# Shaping a minibinder against ribonuclease VapC

Target, ribonuclease VapC from Actinomycetes: MALRIVVDPNVWIAALITDKDDAATVLVARAVLAGDVTAVVSPHLLAELASVLARPKLRRWITPEDAAALVSDLTAIGEPHADPADPPARCRDPKDDYLVALAEAAGALLVTGDGDLLEMEGPKPPTVTPRGLLELLRP

Starting binder, 69 residues: KPFDEEEEFFRYLEALEENEEKFFEDLEELEKEFFKILNLFLDGKITEEEFEEYLKIMKKIKKELKKRQ

Structure prediction before any mutation:
Amino acid sequence: MALRIVVDPNVWIAALITDKDDAATVLVARAVLAGDVTAVVSPHLLAELASVLARPKLRRWITPEDAAALVSDLTAIGEPHADPADPPARCRDPKDDYLVALAEAAGALLVTGDGDLLEMEGPKPPTVTPRGLLELLRP
Amino acid sequence: KPFDEEEEFFRYLEALEENEEKFFEDLEELEKEFFKILNLFLDGKITEEEFEEYLKIMKKIKKELKKRQ
């Protein structure tokens, strides 16, 4: 069975902004879309991603068409999972509490570039950078 | 505030461009810094123009790091 991951929306956003060749975020995005890893998605996660991608400040780098295609693709190919109720307050930024709770409940690896999430103390889901994930995927 | 946030970020960009080889040891450090700057942009703490300038500098740094590796 393919490795199951929860991808921080900012990783998707970075992949779309970079949209180049060998950037770690782009390679993670390709691995998910190719089915080499399984992206766990939830209603909150998909809504958050769609909301950020819709921001006018991102149009210089991300077309509305590319944003819609990403959300549509993830909705179609992602492994659906319910959002845990009442996620514990664990993150420096409370808006990320749902993401950590989702990864934990799904038994999935959390993929993020956020230092606060990578360096969280206490029990948490396994958490890696996009490059760290790519290293795990190499034979 | 006696010190302009825009002027402080411009100085950060200037230092980054002038010291690219010494500032980042490898691609992973560069990638982690990118997410910090992305968060600042998304939070409205830097402008679109400042973020665009950062992206230009980072492209140059990536080229130089790839030459070293």

The binder meets the target with its second and third helices. Helix 2 lays F34, F35 and L38 across a patch that includes target N10, V11, I13 and A14, while F41 and L42 reach target K57 and L58. Helix 3 sets F51 and L55 against target I17 and W61. Salt bridges extend the site to target D22, R60 and R131.

All structures and binding effects described here are computed predictions, not experimental measurements. Each variant is compared with the parent, the best design so far, and mutations always refer to the binder.

## 1. N39F/L55Q

N39F/L55Q gives a predicted loss. F39 trades a hydrogen bond to target N10 for packing against N10 and D114, while the polar Q55 only grazes target I17 and W61, which leucine covered. Either sacrifice could explain the result.

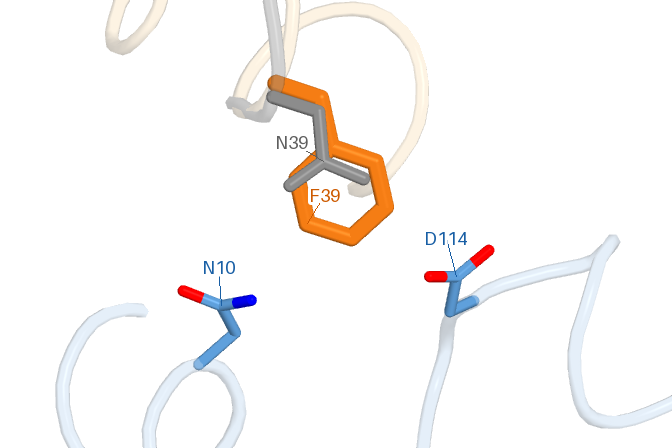
N39F beside target N10 and D114, with the old side chain gray, the new one orange and target residues blue. Only one of the repeated predictions is pictured each time, with dashes for its possible hydrogen bonds; a bond that most other predictions lack is treated as absent in the text.

## 2. E31K/E49N

With E31K/E49N, the modelled interaction gets weaker. Binder E31 forms a salt bridge with target R131, and lysine puts a like charge there instead. On helix 3, N49 holds target R60 by a hydrogen bond in place of a salt bridge. Both arginines probably prefer acidic partners.

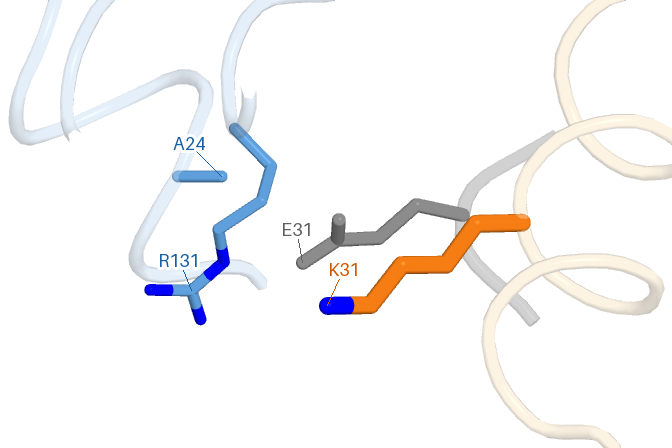
E31K with target A24 and R131.

## 3. L38R/L55R

L38R/L55R is expected to hurt badly. In the parent, L38 rests on target I13 and L55 on target I17 and W61, but the variant cannot be placed reliably. A likely cause is the cost of burying charged arginines against nonpolar surface.

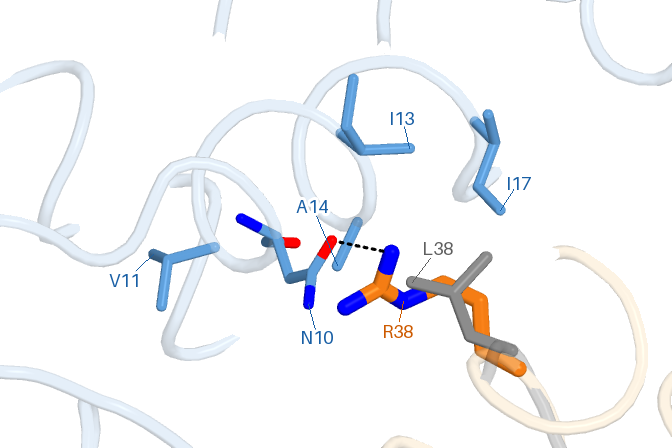
L38R among target N10, V11, I13, A14 and I17.

## 4. E28R/L55P

E28R/L55P brings a large predicted loss, with no dependable binding geometry. It replaces the glutamate that hydrogen-bonds to target T129 and the leucine covering target I17 and W61. Proline lacks a backbone amide hydrogen, so it may also distort helix 3.

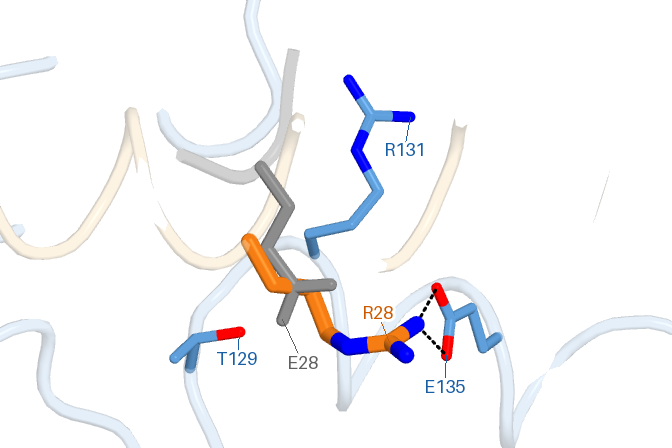
E28R near target T129, R131 and E135.

## 5. E31I/F35Y

E31I/F35Y is far inferior by the score. I31 gives up the salt bridge to target R131. The parent's F35 nestles among target N10, V11, A14, T25, G113 and P130, and tyrosine keeps all but P130. Its hydroxyl may fit this pocket poorly, though the lost charge pair could matter too.

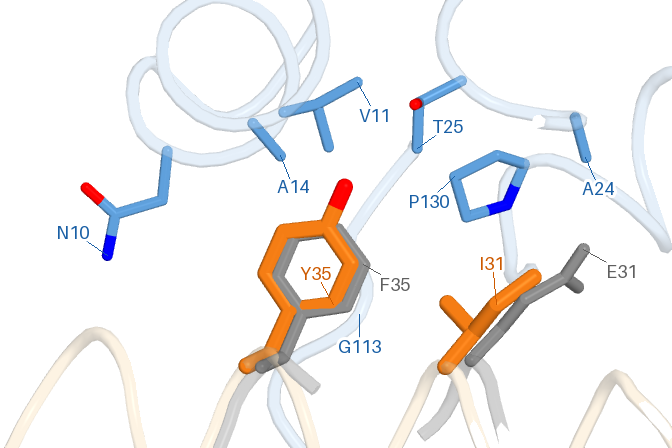
F35Y and E31I with target residues including N10, V11, A14, T25 and P130.

## 6. F35E/E48K/K66I

The modelled interaction gets much weaker with F35E/E48K/K66I, and the binder's placement becomes uncertain. The parent's contacts suggest several causes: a carboxylate replaces the pocket-filling ring, lysine replaces an acid beside target K57 and R60, and isoleucine cannot keep the salt bridge to target D22.

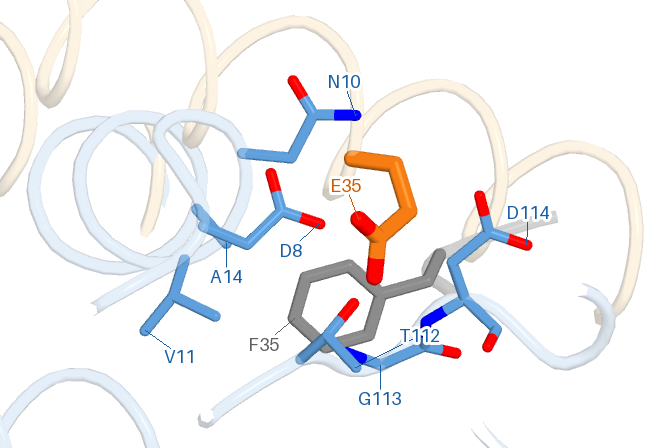
F35E, with the variant laid onto the parent's pose, near target N10, V11, A14 and G113.

## 7. L27V/L42M

L27V/L42M leaves the prediction essentially unchanged, and the parent stays. Residue 27 only brushes target R131 in either form. M42 keeps the contact with target L58 and the backbone hydrogen bond to K57, while its packing shifts from V52 to R55. A flexible nonpolar chain seems acceptable here.

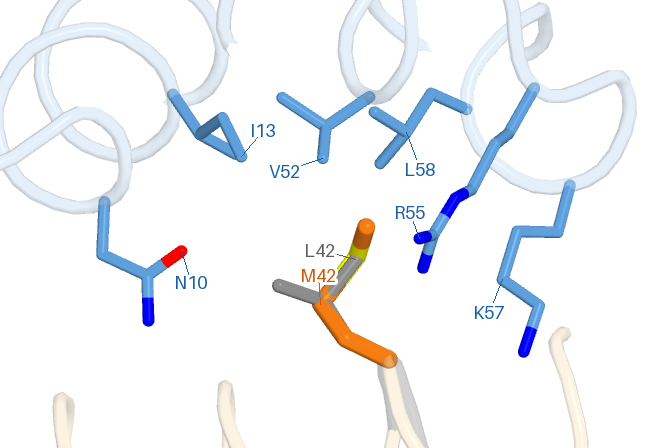
L42M with target residues including V52, R55, K57 and L58.

## 8. F35Y/L42F

A large predicted loss follows F35Y/L42F. Y35 loses target T25 and P130. The bulkier F42 reaches target I13 but forfeits the backbone hydrogen bonds to R55 and K57. Suspicion again falls on tyrosine at 35, although it is not tested alone.

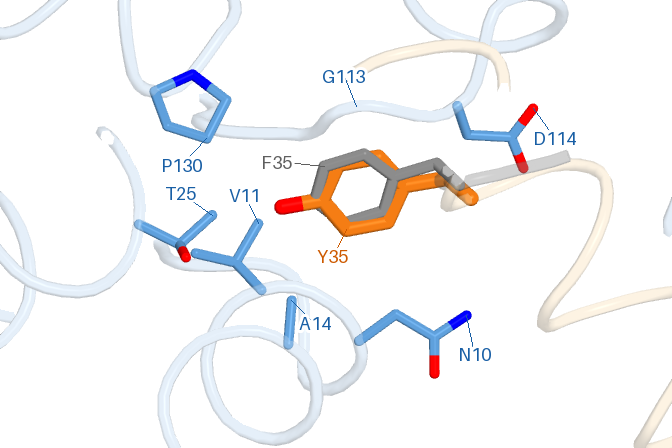
F35Y amid target residues including N10, V11, A14, T25, G113 and P130.

## 9. G44D/E48V

G44D/E48V is about level with the parent by the score and is not kept. D44, in a binder loop, gains a salt bridge to target K57. V48 loses one to target R60 but lies against K57, R60 and W61. These changes may offset each other.

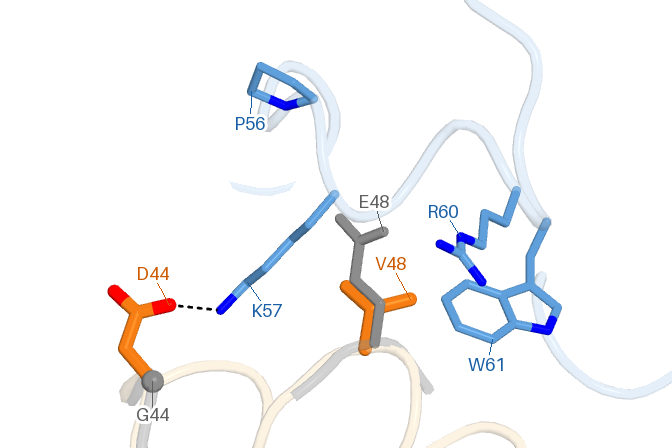
E48V and G44D with target P56, K57, R60 and W61.

## 10. L38K/L42K

L38K/L42K is expected to hurt severely, and no trustworthy complex emerges. The parent's leucines cover target I13, V52 and L58. Lysine has a long hydrocarbon stem, but its charged tip favors water, which probably makes it a poor substitute against these side chains.

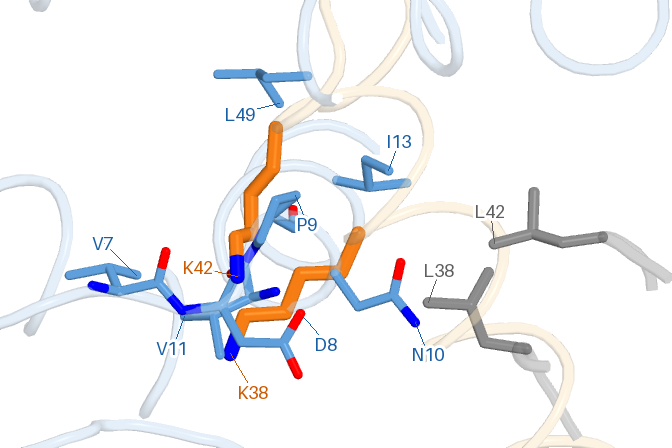
L42K and L38K, with the variant laid onto the parent's pose, near target residues including N10, V11 and I13.

## 11. F34D/F35D/F41L

F34D/F35D/F41L makes the modelled interaction much weaker and leaves the binding mode unresolved. Aromatic rings vanish from target A14, from the neighboring pocket, and from target K57, L58 and W61. Short, charged aspartates are plausible culprits, but the effect of L41 cannot be separated.

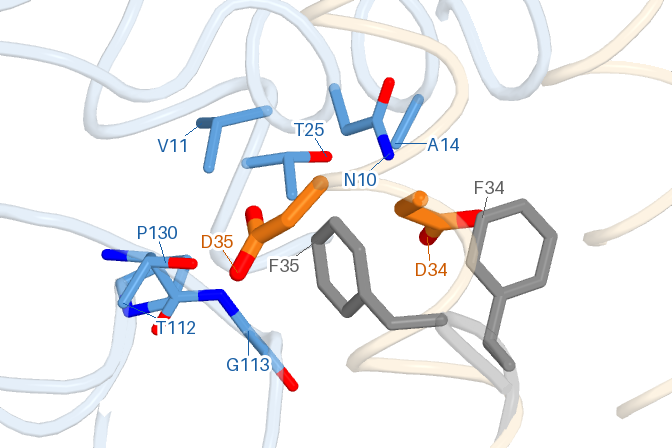
F35D and F34D, with the variant laid onto the parent's pose, near target V11, A14, T25 and P130.

## 12. L27F/K62W

L27F/K62W yields a predicted gain and becomes the parent. Both old side chains scarcely reach the target. Now F27 lies against target R131, and W62 spreads over target K20, D22 and A23. Large rings appear to turn marginal contacts into useful packing, though their shares are unknown. Elsewhere, binder K59 gains a salt bridge to target D19, binder L38 reaches target A14, and binder E31 hydrogen-bonds to the backbone of target A24.

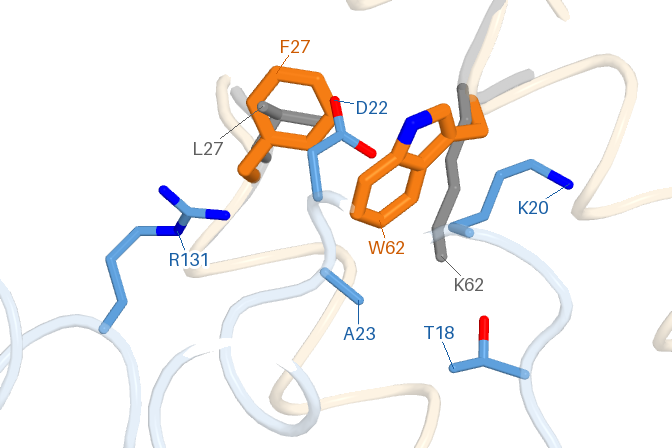
K62W and L27F with target T18, K20, D22, A23 and R131.

## 13. E25K/E52D

E25K/E52D is predicted to make little difference and is not carried forward. Binder residue 25 has no lasting target contact in either form. D52 preserves the salt bridge to target R60 and lies against R60 and W61, so the shorter acid seems sufficient.

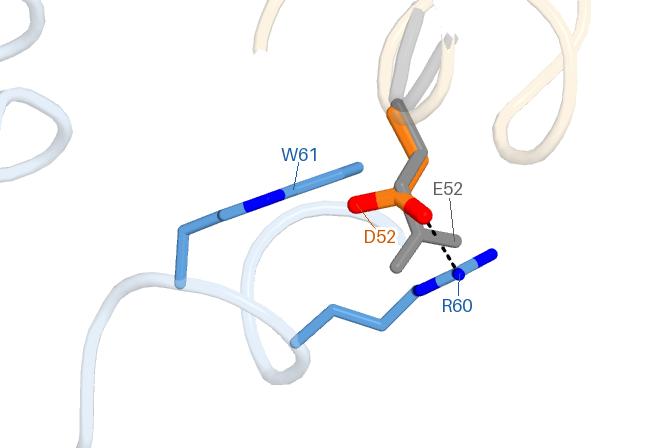
E52D beside target R60 and W61.

## 14. E31D/E52D/K59R

The modelled interaction gets stronger with E31D/E52D/K59R, which becomes the parent. D31 and D52 retain their salt bridges to target R131 and R60. R59 keeps the bridge to target D19 and adds packing against D19 and K20, despite the like charge of K20. Arginine's broad guanidinium group may supply the gain, but no variant isolates it.

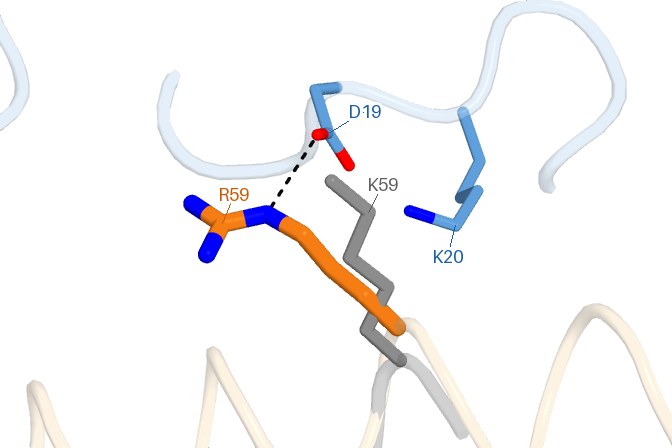
K59R beside target D19 and K20.

## 15. L38F/F41M/L55K

By the score, L38F/F41M/L55K is far inferior. F38 touches more of the target, adding N10 and I17, while M41 stops packing against target K57. K55 exchanges packing on target I17 and W61 for a hydrogen bond to the I17 backbone and a salt bridge to D19. The new contacts apparently cannot replace the original nonpolar fit.

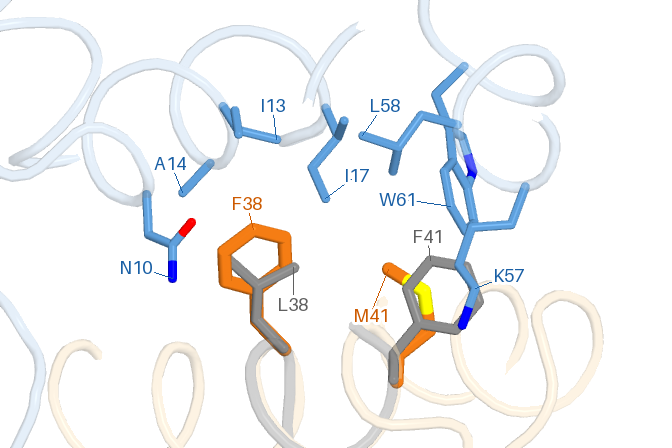
L38F and F41M with target residues including I13, I17, K57 and W61.

## 16. D31E/W62R

D31E/W62R is expected to hurt. R62 finds a salt bridge to target D21 and still touches A23, but loses the ring's packing against K20 and D22. Binder R59 also loses target D19. E31 now hardly reaches target R131; since glutamate made that bridge in earlier parents, its length alone is an unlikely explanation.

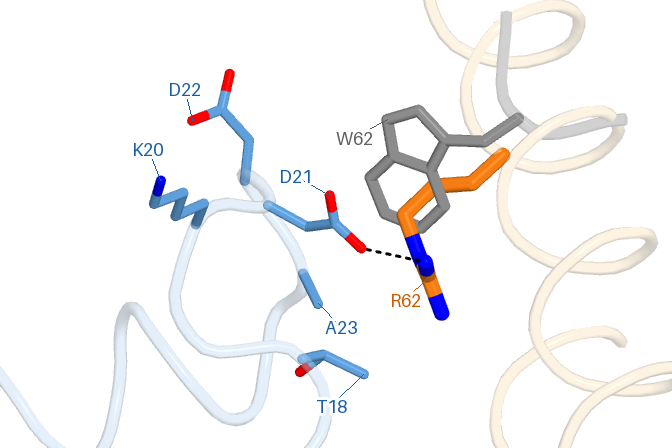
W62R with target T18, K20, D21, D22 and A23.

## 17. P2E/E29D

P2E/E29D produces a large predicted loss. Neither position holds a stable target contact before or after, yet binder F27 loses target R131 and binder W62 loses target D22. Aspartate is a poorer helix former than glutamate and might disturb helix 2, but direct contacts do not explain the result.

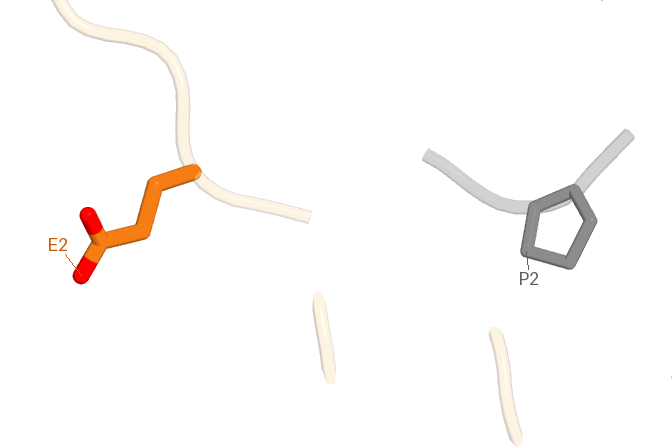
P2E, with the old binder laid onto the new pose and no target residue close enough to draw.

## 18. F10Y/I57V

With F10Y/I57V, the modelled interaction gets much weaker. These positions, in helices 1 and 3, make no persistent contact with the target. Binder F35 loses target P130, while binder E28 and L42 gain contacts. Altered packing within the binder is possible, but the interface leaves the size of the loss unexplained.

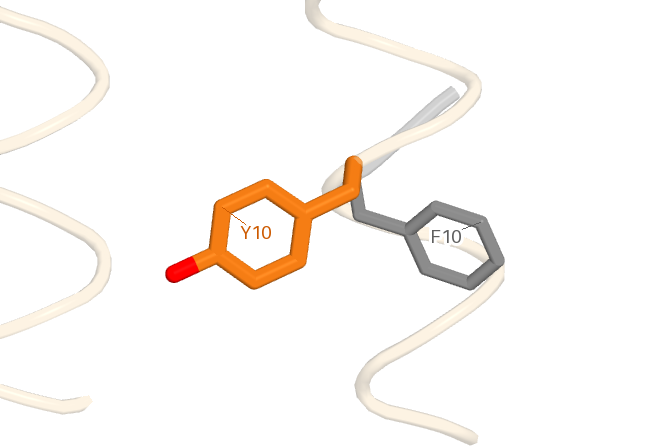
F10Y, with no target residue near enough to be shown.

## 19. L30Y/K36E

L30Y/K36E comes out inferior by the score. On helix 2, Y30 merely skims target K20, and residue 36 has no regular target partner in either form. Binder W62 even gains a hydrogen bond to target D22, so the contacts offer no clear cause.

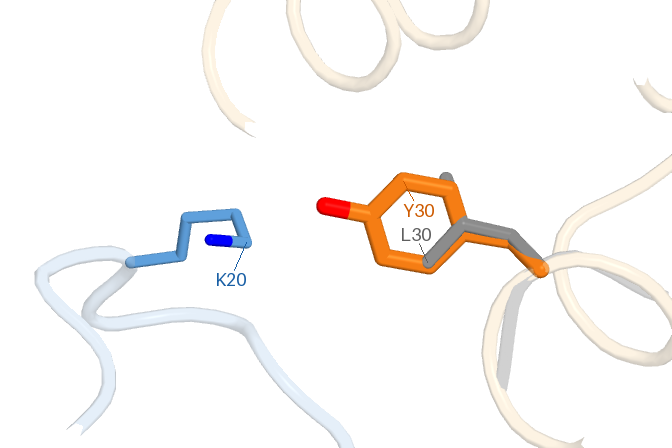
L30Y near target K20.

## What VapC wants from a binder

The best design is variant 14: KPFDEEEEFFRYLEALEENEEKFFEDFEELDKEFFKILNLFLDGKITEEEFDEYLKIMRKIWKELKKRQ

It carries L27F/E31D/E52D/K59R/K62W, is far superior to the start by the score, and has a confidently predicted interface.

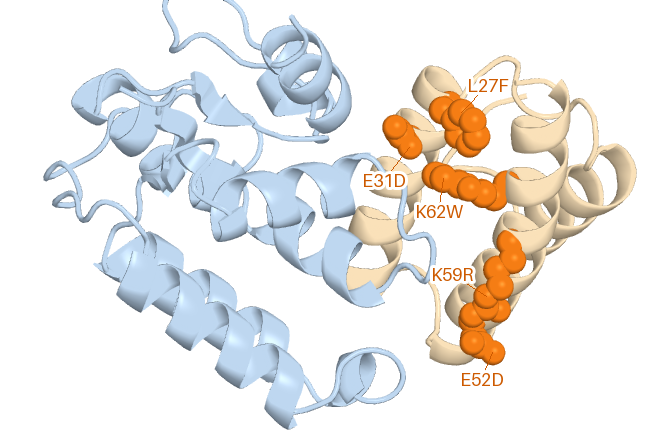
The final complex, with the target pale blue, the binder pale orange and side chains that differ from the start as orange spheres.

The predictions favor a nonpolar center: binder F35 in the pocket around target V11 and P130, F34 and L38 over target A14 and I13, and F51 and L55 on target I17 and W61. Binder F41 and L42 add packing and backbone hydrogen bonds around target K57, with methionine apparently tolerated at 42, and binder N39 hydrogen-bonds to target N10.

Around this center, they favor complementary charges: acids at binder 31 for target R131 and at 49 and 52 for target R60, and bases at 59 and 66 for target D19 and D22. Aromatic rings at binder 27 and 62 extend the packing to target R131 and the K20 to A23 loop.

Because mutations come in groups, each preference remains an inference. The predictions argue against charge in the center, tyrosine at 35, polar residues or proline at 55, and a positive residue facing target R131. They also advise care away from the interface, where even conservative mutations can accompany large predicted losses.